# Fitting a nanobody to a charged helical surface of dephospho-CoA kinase

A surface that mixes charged and greasy side chains poses a double problem: a binder must cover the nonpolar parts while replacing the water it strips from the polar ones. Such was the site, formed by helices and loops, on dephospho-CoA kinase from a Candidatus Moranbacteria bacterium. All structures and outcomes here were computed, and none was confirmed by experiment.

Target sequence: MYKEKIVIGLVGETGSGKDTVAHYLKRRYDVDLLRFSRPLKKTLELFFDQSSKEDQAWLYDVFKERFGEDVLHRGVVQYVAHHNGIMAINGMRMMMDLEFIRSFENSYIMYITAQQKLRWQRVTSRGEKSDDDQTFDEFKKFESTAETEKAIPKIGADADFVIKNEGSMDDLLWQVDDAMKAILKKHR

Starting nanobody: QVQLQESGGGLVQAGGSLRLSCAASGITFSRALLAWYRQTPGKQRERIAIIYSSGSAEYVDSVKGRFTISRDDAKNTMYLQMNSLIPEDTAVYYCNLFKYTFEGLLEFWGRGTQVTVSS

Structure prediction before any mutation:
Amino acid sequence: MYKEKIVIGLVGETGSGKDTVAHYLKRRYDVDLLRFSRPLKKTLELFFDQSSKEDQAWLYDVFKERFGEDVLHRGVVQYVAHHNGIMAINGMRMMMDLEFIRSFENSYIMYITAQQKLRWQRVTSRGEKSDDDQTFDEFKKFESTAETEKAIPKIGADADFVIKNEGSMDDLLWQVDDAMKAILKKHR
Amino acid sequence: QVQLQESGGGLVQAGGSLRLSCAASGITFSRALLAWYRQTPGKQRERIAIIYSSGSAEYVDSVKGRFTISRDDAKNTMYLQMNSLIPEDTAVYYCNLFKYTFEGLLEFWGRGTQVTVSS
């Protein structure tokens, strides 16, 4: 095998711009994007034309009860085994996701973040709520208590690269380019 | 050649304790995840505990608070401390080692050790 594999774990709070960074990595660096939930989505698509996030969450609960909370890592490692180059894995939410990414020798954690109030403002200004806009206090409580959110800052504290999305798009992408320059230099 | 060897099984009275060991040869625990499974006749093998390379551990509800998984990477040995045993814990217990690699999942199993809990 002549081509070196690289795995980048993407982690970021709601409203951080993590998906923007993920799409930039794909467009600019030809990075393969995948989510930890991809095996669930692919499984459901064997039976149905499309799958909802609710169905994927239900299927995860079924798999988790039978096979353990780390079951998705088993599916994701199969993708990693069959692909070359740089892969970005989106959707890190638990400390075990960090351990999964760190199990690969050529692995990096990229933490995309911004001040909590700024992230709240971005989320509420998008107008996607079915009810009233979420207050900042409700947003803070959700992030500190929800299982899907509360570990994100802890994972971010171990990151190789911290990207702060608090300015212009150019500032964001420059930080991503700087991180990628460092990664690529280590692997030629 | 990778080998996992369990020890410490046997017959114990309800309420008693046992400590299982799993020694590995031919592979190191570096970056490995380690687990204990058990199987009763006629049922599928069940993972009851897993310990990550960080030392963090997870348990199924039926053993939580009674069983403790641990690892000693320097000795290439994993342990399962089983306290407050009940007859429902009677099973063959298997050591499991797996690693996530760029080539896929690398997984090995021990031969198993019998644990029998008598009332």

Numbering runs sequentially along each chain rather than by an antibody scheme. At the outset, the binder's CDR3 laid Y100 against target H73, R74, V77, F100 and S103, and F102 against a patch including target V7, V80 and F104. In CDR2, Y52 and S54 met target E99. Binder R31, R47 and E107 formed salt bridges with target E105, D70 and R74, respectively. Each trial altered the best design so far, called the incumbent.

## Trial 1: I50L and S53R

The binder received I50L and S53R in CDR2, and predicted binding improved. Position 50 only grazed target D70 with either side chain. S53 had hardly reached target E99, whereas arginine formed a salt bridge with it and packed against target R102, despite their like charges. The longer, positive side chain was a plausible source of the gain, though it was not tested alone. Both replacements were kept.

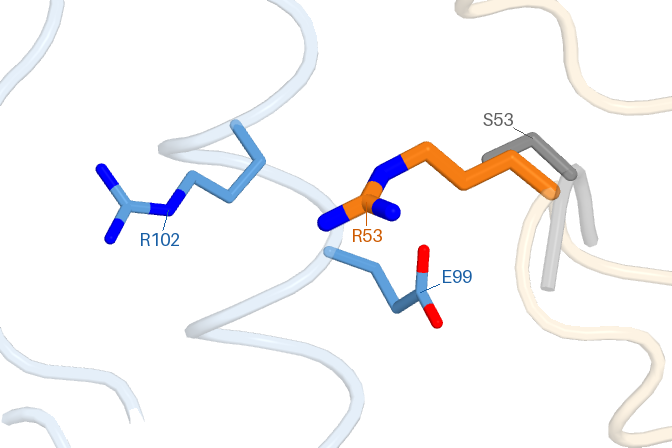
S53R beside target E99 and R102, with the old side chain in gray, the new one in orange and target residues in blue. In every panel, a dashed line is a polar contact in that particular model; the text follows the consensus of the predictions, so the two can differ.

## Trial 2: F102D

For the F102D variant, predicted affinity fell sharply. In CDR3, F102 had packed against target K5, I6, V7, V80, F104 and N106, and its backbone had hydrogen-bonded to K5. With aspartate, no reliable complex emerged. Trading a large nonpolar ring for a small charged group apparently cost more than this particular design could absorb, and F102 stayed.

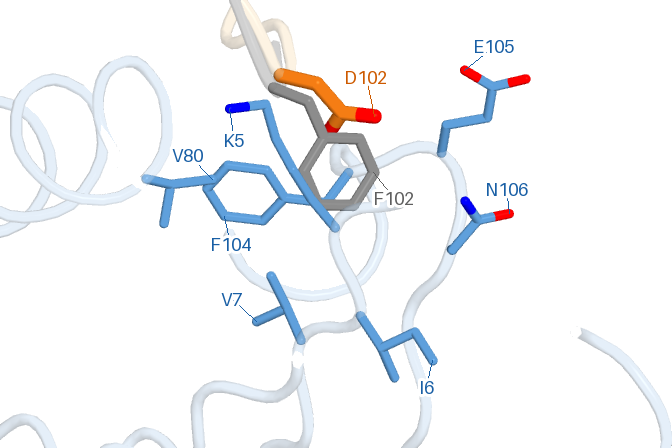
F102D with target K5, I6, V7, V80, F104, E105 and N106.

## Trial 3: F98Y

F98Y, in CDR3, was predicted to bind about as well as the incumbent. Phenylalanine had brushed target D70 and R74, and the added hydroxyl made a hydrogen bond to D70. That bond may merely have repaid the cost of removing water from both partners. The replacement was dropped.

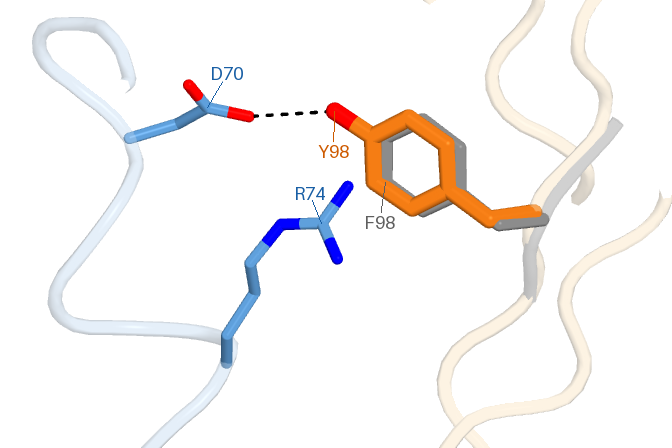
F98Y with target D70 and R74.

## Trial 4: E58N

After E58N, predicted affinity was higher. The CDR2 glutamate had sat near two other acids, target E69 and D70, while the neutral asparagine made only faint contact with target M96. With so little new contact, relief of charge repulsion was the likely explanation. N58 joined the incumbent.

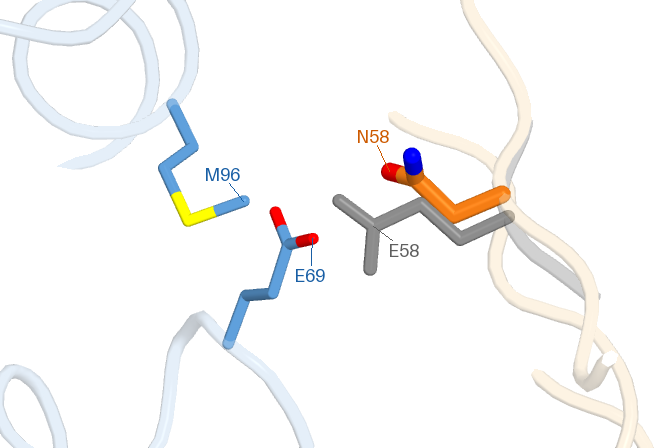
E58N with target E69 and M96.

## Trial 5: L33Y

The prediction for L33Y was an improvement over the incumbent. In CDR1, leucine had made no consistent contact. Tyrosine hydrogen-bonded to the backbone of target E99 and F100, suggesting that its greater reach and polar tip suited this helix. It was carried forward.

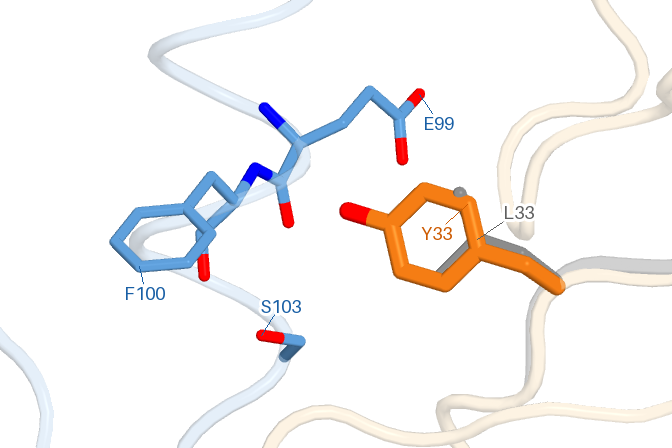
L33Y with target E99, F100 and S103.

## Trial 6: S54H and G104M

With S54H and G104M swapped in, the binder was predicted to be far weaker. S54 had hydrogen-bonded to target E99, and G104, in CDR3, had lain lightly against target V77 and A81. The variant could not be placed with confidence. Either larger side chain might have crowded the interface, or CDR3 might have needed glycine's flexibility. Neither was kept.

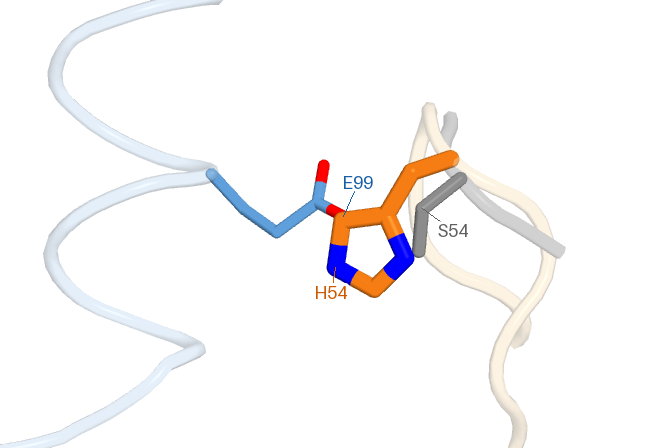
S54H near target E99, with the variant laid onto the earlier design's pose.

## Trial 7: Y52Q, Y100P, F102Q and G104L

The binder was changed by Y52Q, Y100P, F102Q and G104L, and predicted binding was severely impaired. No dependable pose remained. Three rings had gone at once: Y52 from target M96 and E99, Y100 from the surface around target V77, and F102 from the patch around target V7. Proline and the loss of glycine could also have reshaped CDR3. No single cause could be assigned, and the set was discarded.

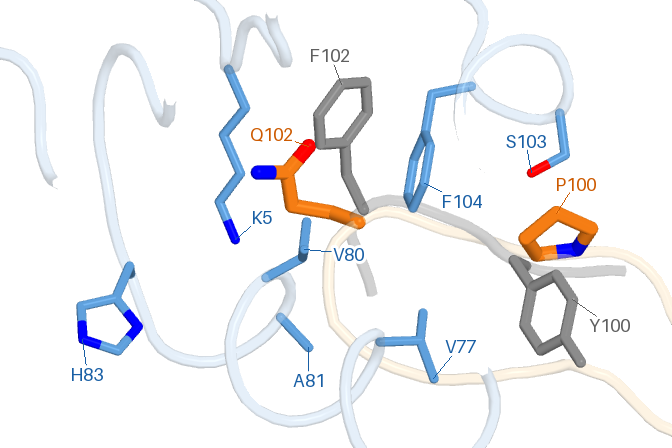
Y100P and F102Q with target K5, V77, V80, A81, H83, S103 and F104, the variant laid onto the earlier design's pose.

## Trial 8: R31F, F98S, Y100F and L105N

For the variant carrying R31F, F98S, Y100F and L105N, predicted affinity dropped steeply. Phenylalanine at 31 still packed against target S103 and E105, and position 105 kept its light contacts. Serine at 98 no longer reached target D70. Phenylalanine at 100 held target V77 and F100 but lost H73, R74 and S103, while binder R53 lost its salt bridge to target E99. Thinner packing at 100 may have contributed, but the effects were inseparable. All four were rejected.

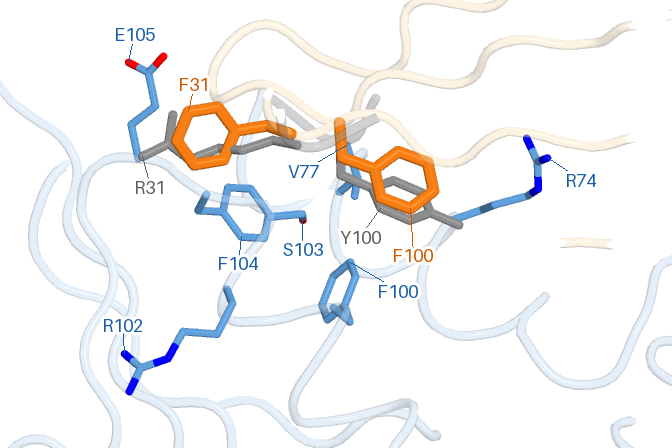
Y100F and R31F with target R74, V77, F100, R102, S103, F104 and E105.

## Trial 9: Y100L

Y100L, examined alone, gave a large predicted loss. Tyrosine had spanned target H73, R74, V77, F100 and S103, and leucine yielded no credible complex. Nonpolar character alone was evidently insufficient. A broad ring with a polar tip probably suited this mixed surface better, and Y100 remained.

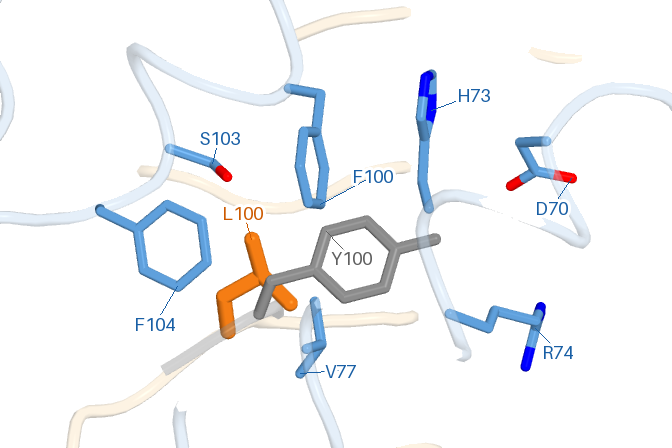
Y100L with target D70, H73, R74, V77, F100, S103 and F104.

## Trial 10: Y52K

After Y52K, predicted affinity was lower. Tyrosine had packed against target M96 and E99, whereas lysine only skimmed E99 and formed no salt bridge. Binder Y33 also lost its hydrogen bonds to the target backbone. Ring packing seemed to be worth more here than a nominally complementary charge, and Y52 was retained.

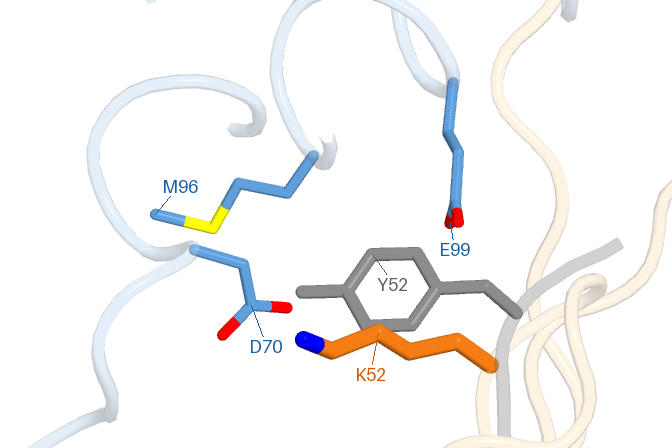
Y52K with target D70, M96 and E99.

## Trial 11: F102D

F102D, now on an incumbent carrying N58 and Y33, left predicted affinity about level. Aspartate gave up most of the ring's packing but kept its contact and backbone hydrogen bond with target K5. It also hydrogen-bonded to the backbone of target E105, although near that residue's negative charge. Elsewhere, binder R53 gained a backbone hydrogen bond to target E99, while Y33 lost its two bonds.

The contrast with trial 2 suggested that the intervening replacements had made the complex less dependent on F102. The incumbent nevertheless stood.

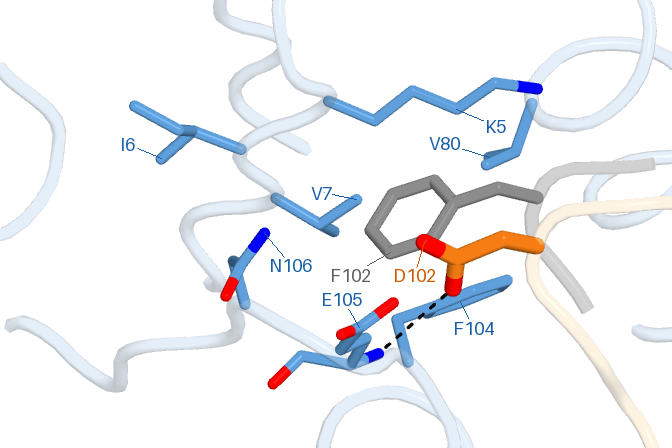
F102D with target K5, I6, V7, V80, F104, E105 and N106.

## Trial 12: S30R, L50I, A57T and F102D

With S30R, L50I, A57T and F102D swapped in, the binder was predicted to be stronger. Positions 30 and 57 made no consistent contact before or after, and the restored I50 just brushed target E69 and D70. D102 hydrogen-bonded to target K5 and the E105 backbone, and packed against target F104, now without the close approach of like charges.

Binder R47 gained a salt bridge to target E69, Y52 packed against target D70, and R53 bonded to the target E99 backbone, although Y33 again lost its bonds. A small shift across the interface may have produced the gain, which no single replacement could claim. All four were kept.

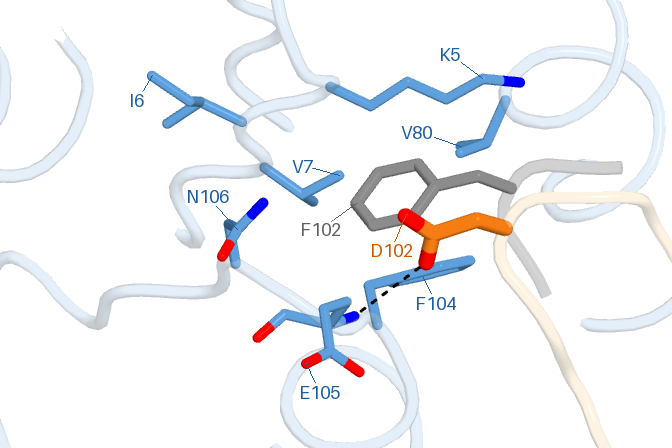
F102D with target K5, I6, V7, V80, F104, E105 and N106.

## Trial 13: Y52K, N58I, Y100H and L105V

The binder received Y52K, N58I, Y100H and L105V, and predicted binding suffered badly. Y52 and N58 had both been hydrogen-bonding to target E69, Y100 had covered its helical patch, and L105 had grazed target R74 and V77. No trustworthy pose survived. The loss was consistent with trials 9 and 10, though the individual shares were unknown. The incumbent was unchanged.

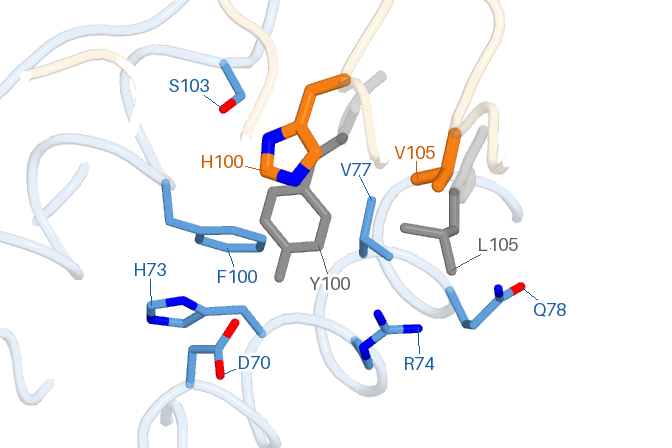
Y100H and L105V with target D70, H73, R74, V77, Q78, F100 and S103, the variant laid onto the earlier design's pose.

## Trial 14: Y33K and F98Q

For the variant with Y33K and F98Q, predicted affinity fell far below the incumbent's. Y33 had by then only light contact with target E99, F100 and S103, and lysine instead formed a salt bridge with target D70. Glutamine at 98 lost the ring's slight contact with D70. Binder Y52 lost its hold on target E69 and D70, while R53 traded its bond to the target E99 backbone for a salt bridge. The new charge pairs apparently could not offset losing two rings and disturbing Y52. Both replacements were rejected.

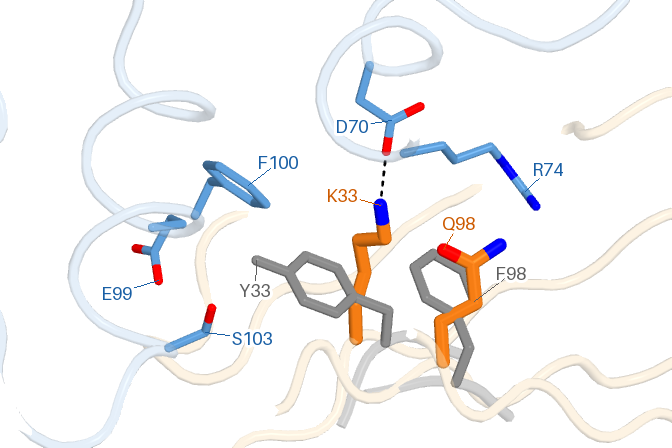
Y33K and F98Q with target D70, R74, E99, F100 and S103.

## Trial 15: S54A

S54A showed about the same predicted binding as the incumbent. Alanine lost the side-chain hydrogen bond to target E99 but preserved the one made by its backbone, and binder D102 added packing against target K5. The hydroxyl therefore seemed dispensable. The incumbent kept S54.

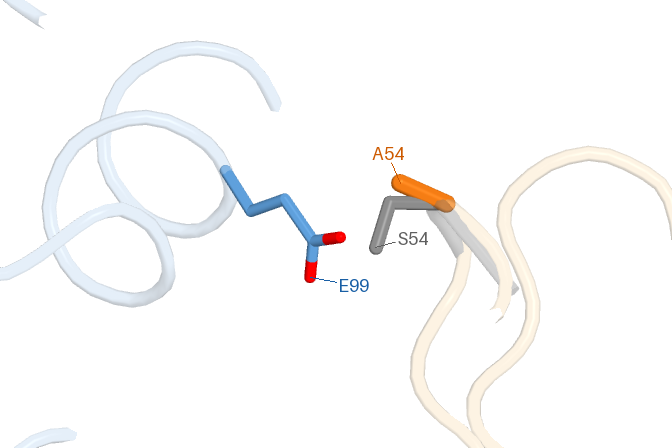
S54A with target E99.

## What the target wants from a binder

The best design came from trial 12. It carried S30R, L33Y, S53R, A57T, E58N and F102D, and was predicted, with a confidently modelled interface, to bind far better than the starting nanobody.

Final nanobody: QVQLQESGGGLVQAGGSLRLSCAASGITFRRAYLAWYRQTPGKQRERIAIIYRSGSTNYVDSVKGRFTISRDDAKNTMYLQMNSLIPEDTAVYYCNLFKYTDEGLLEFWGRGTQVTVSS

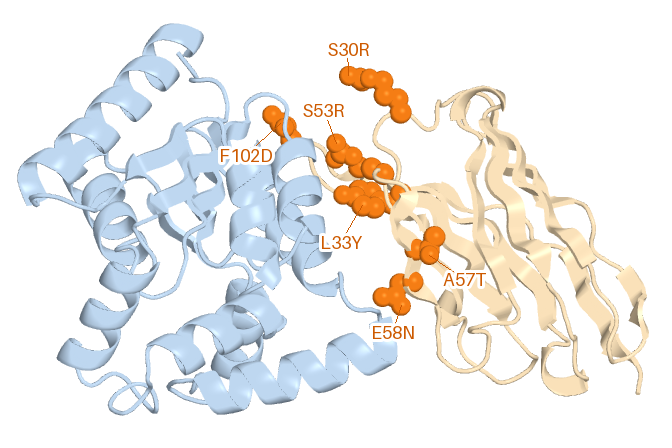
The final complex, with the target in pale blue, the binder in pale orange and side chains that differ from the start as orange spheres.

The predictions favored tyrosine at binder position 100, against target H73, R74, V77 and F100, and at 52, between target E69, D70 and M96. Around the acidic E69 and D70, they favored a neutral hydrogen-bonding residue at 58, with R47 supplying positive charge. Near target E99, the preferred designs had tyrosine at 33, arginine at 53 and a small residue at 54. Binder Q44 and E107 kept their polar contacts with target R66 and R74. Position 102 bonded to target K5 through its backbone with either phenylalanine or aspartate, but accepted aspartate only after improvements elsewhere.

The predictions argued against an acid at 58, lysine at 52 and giving up the tyrosine at 100. Enlarging G104 was also suspect, though never tested alone. An added hydrogen bond or salt bridge did not guarantee a predicted gain, particularly when aromatic side chains were sacrificed to obtain it.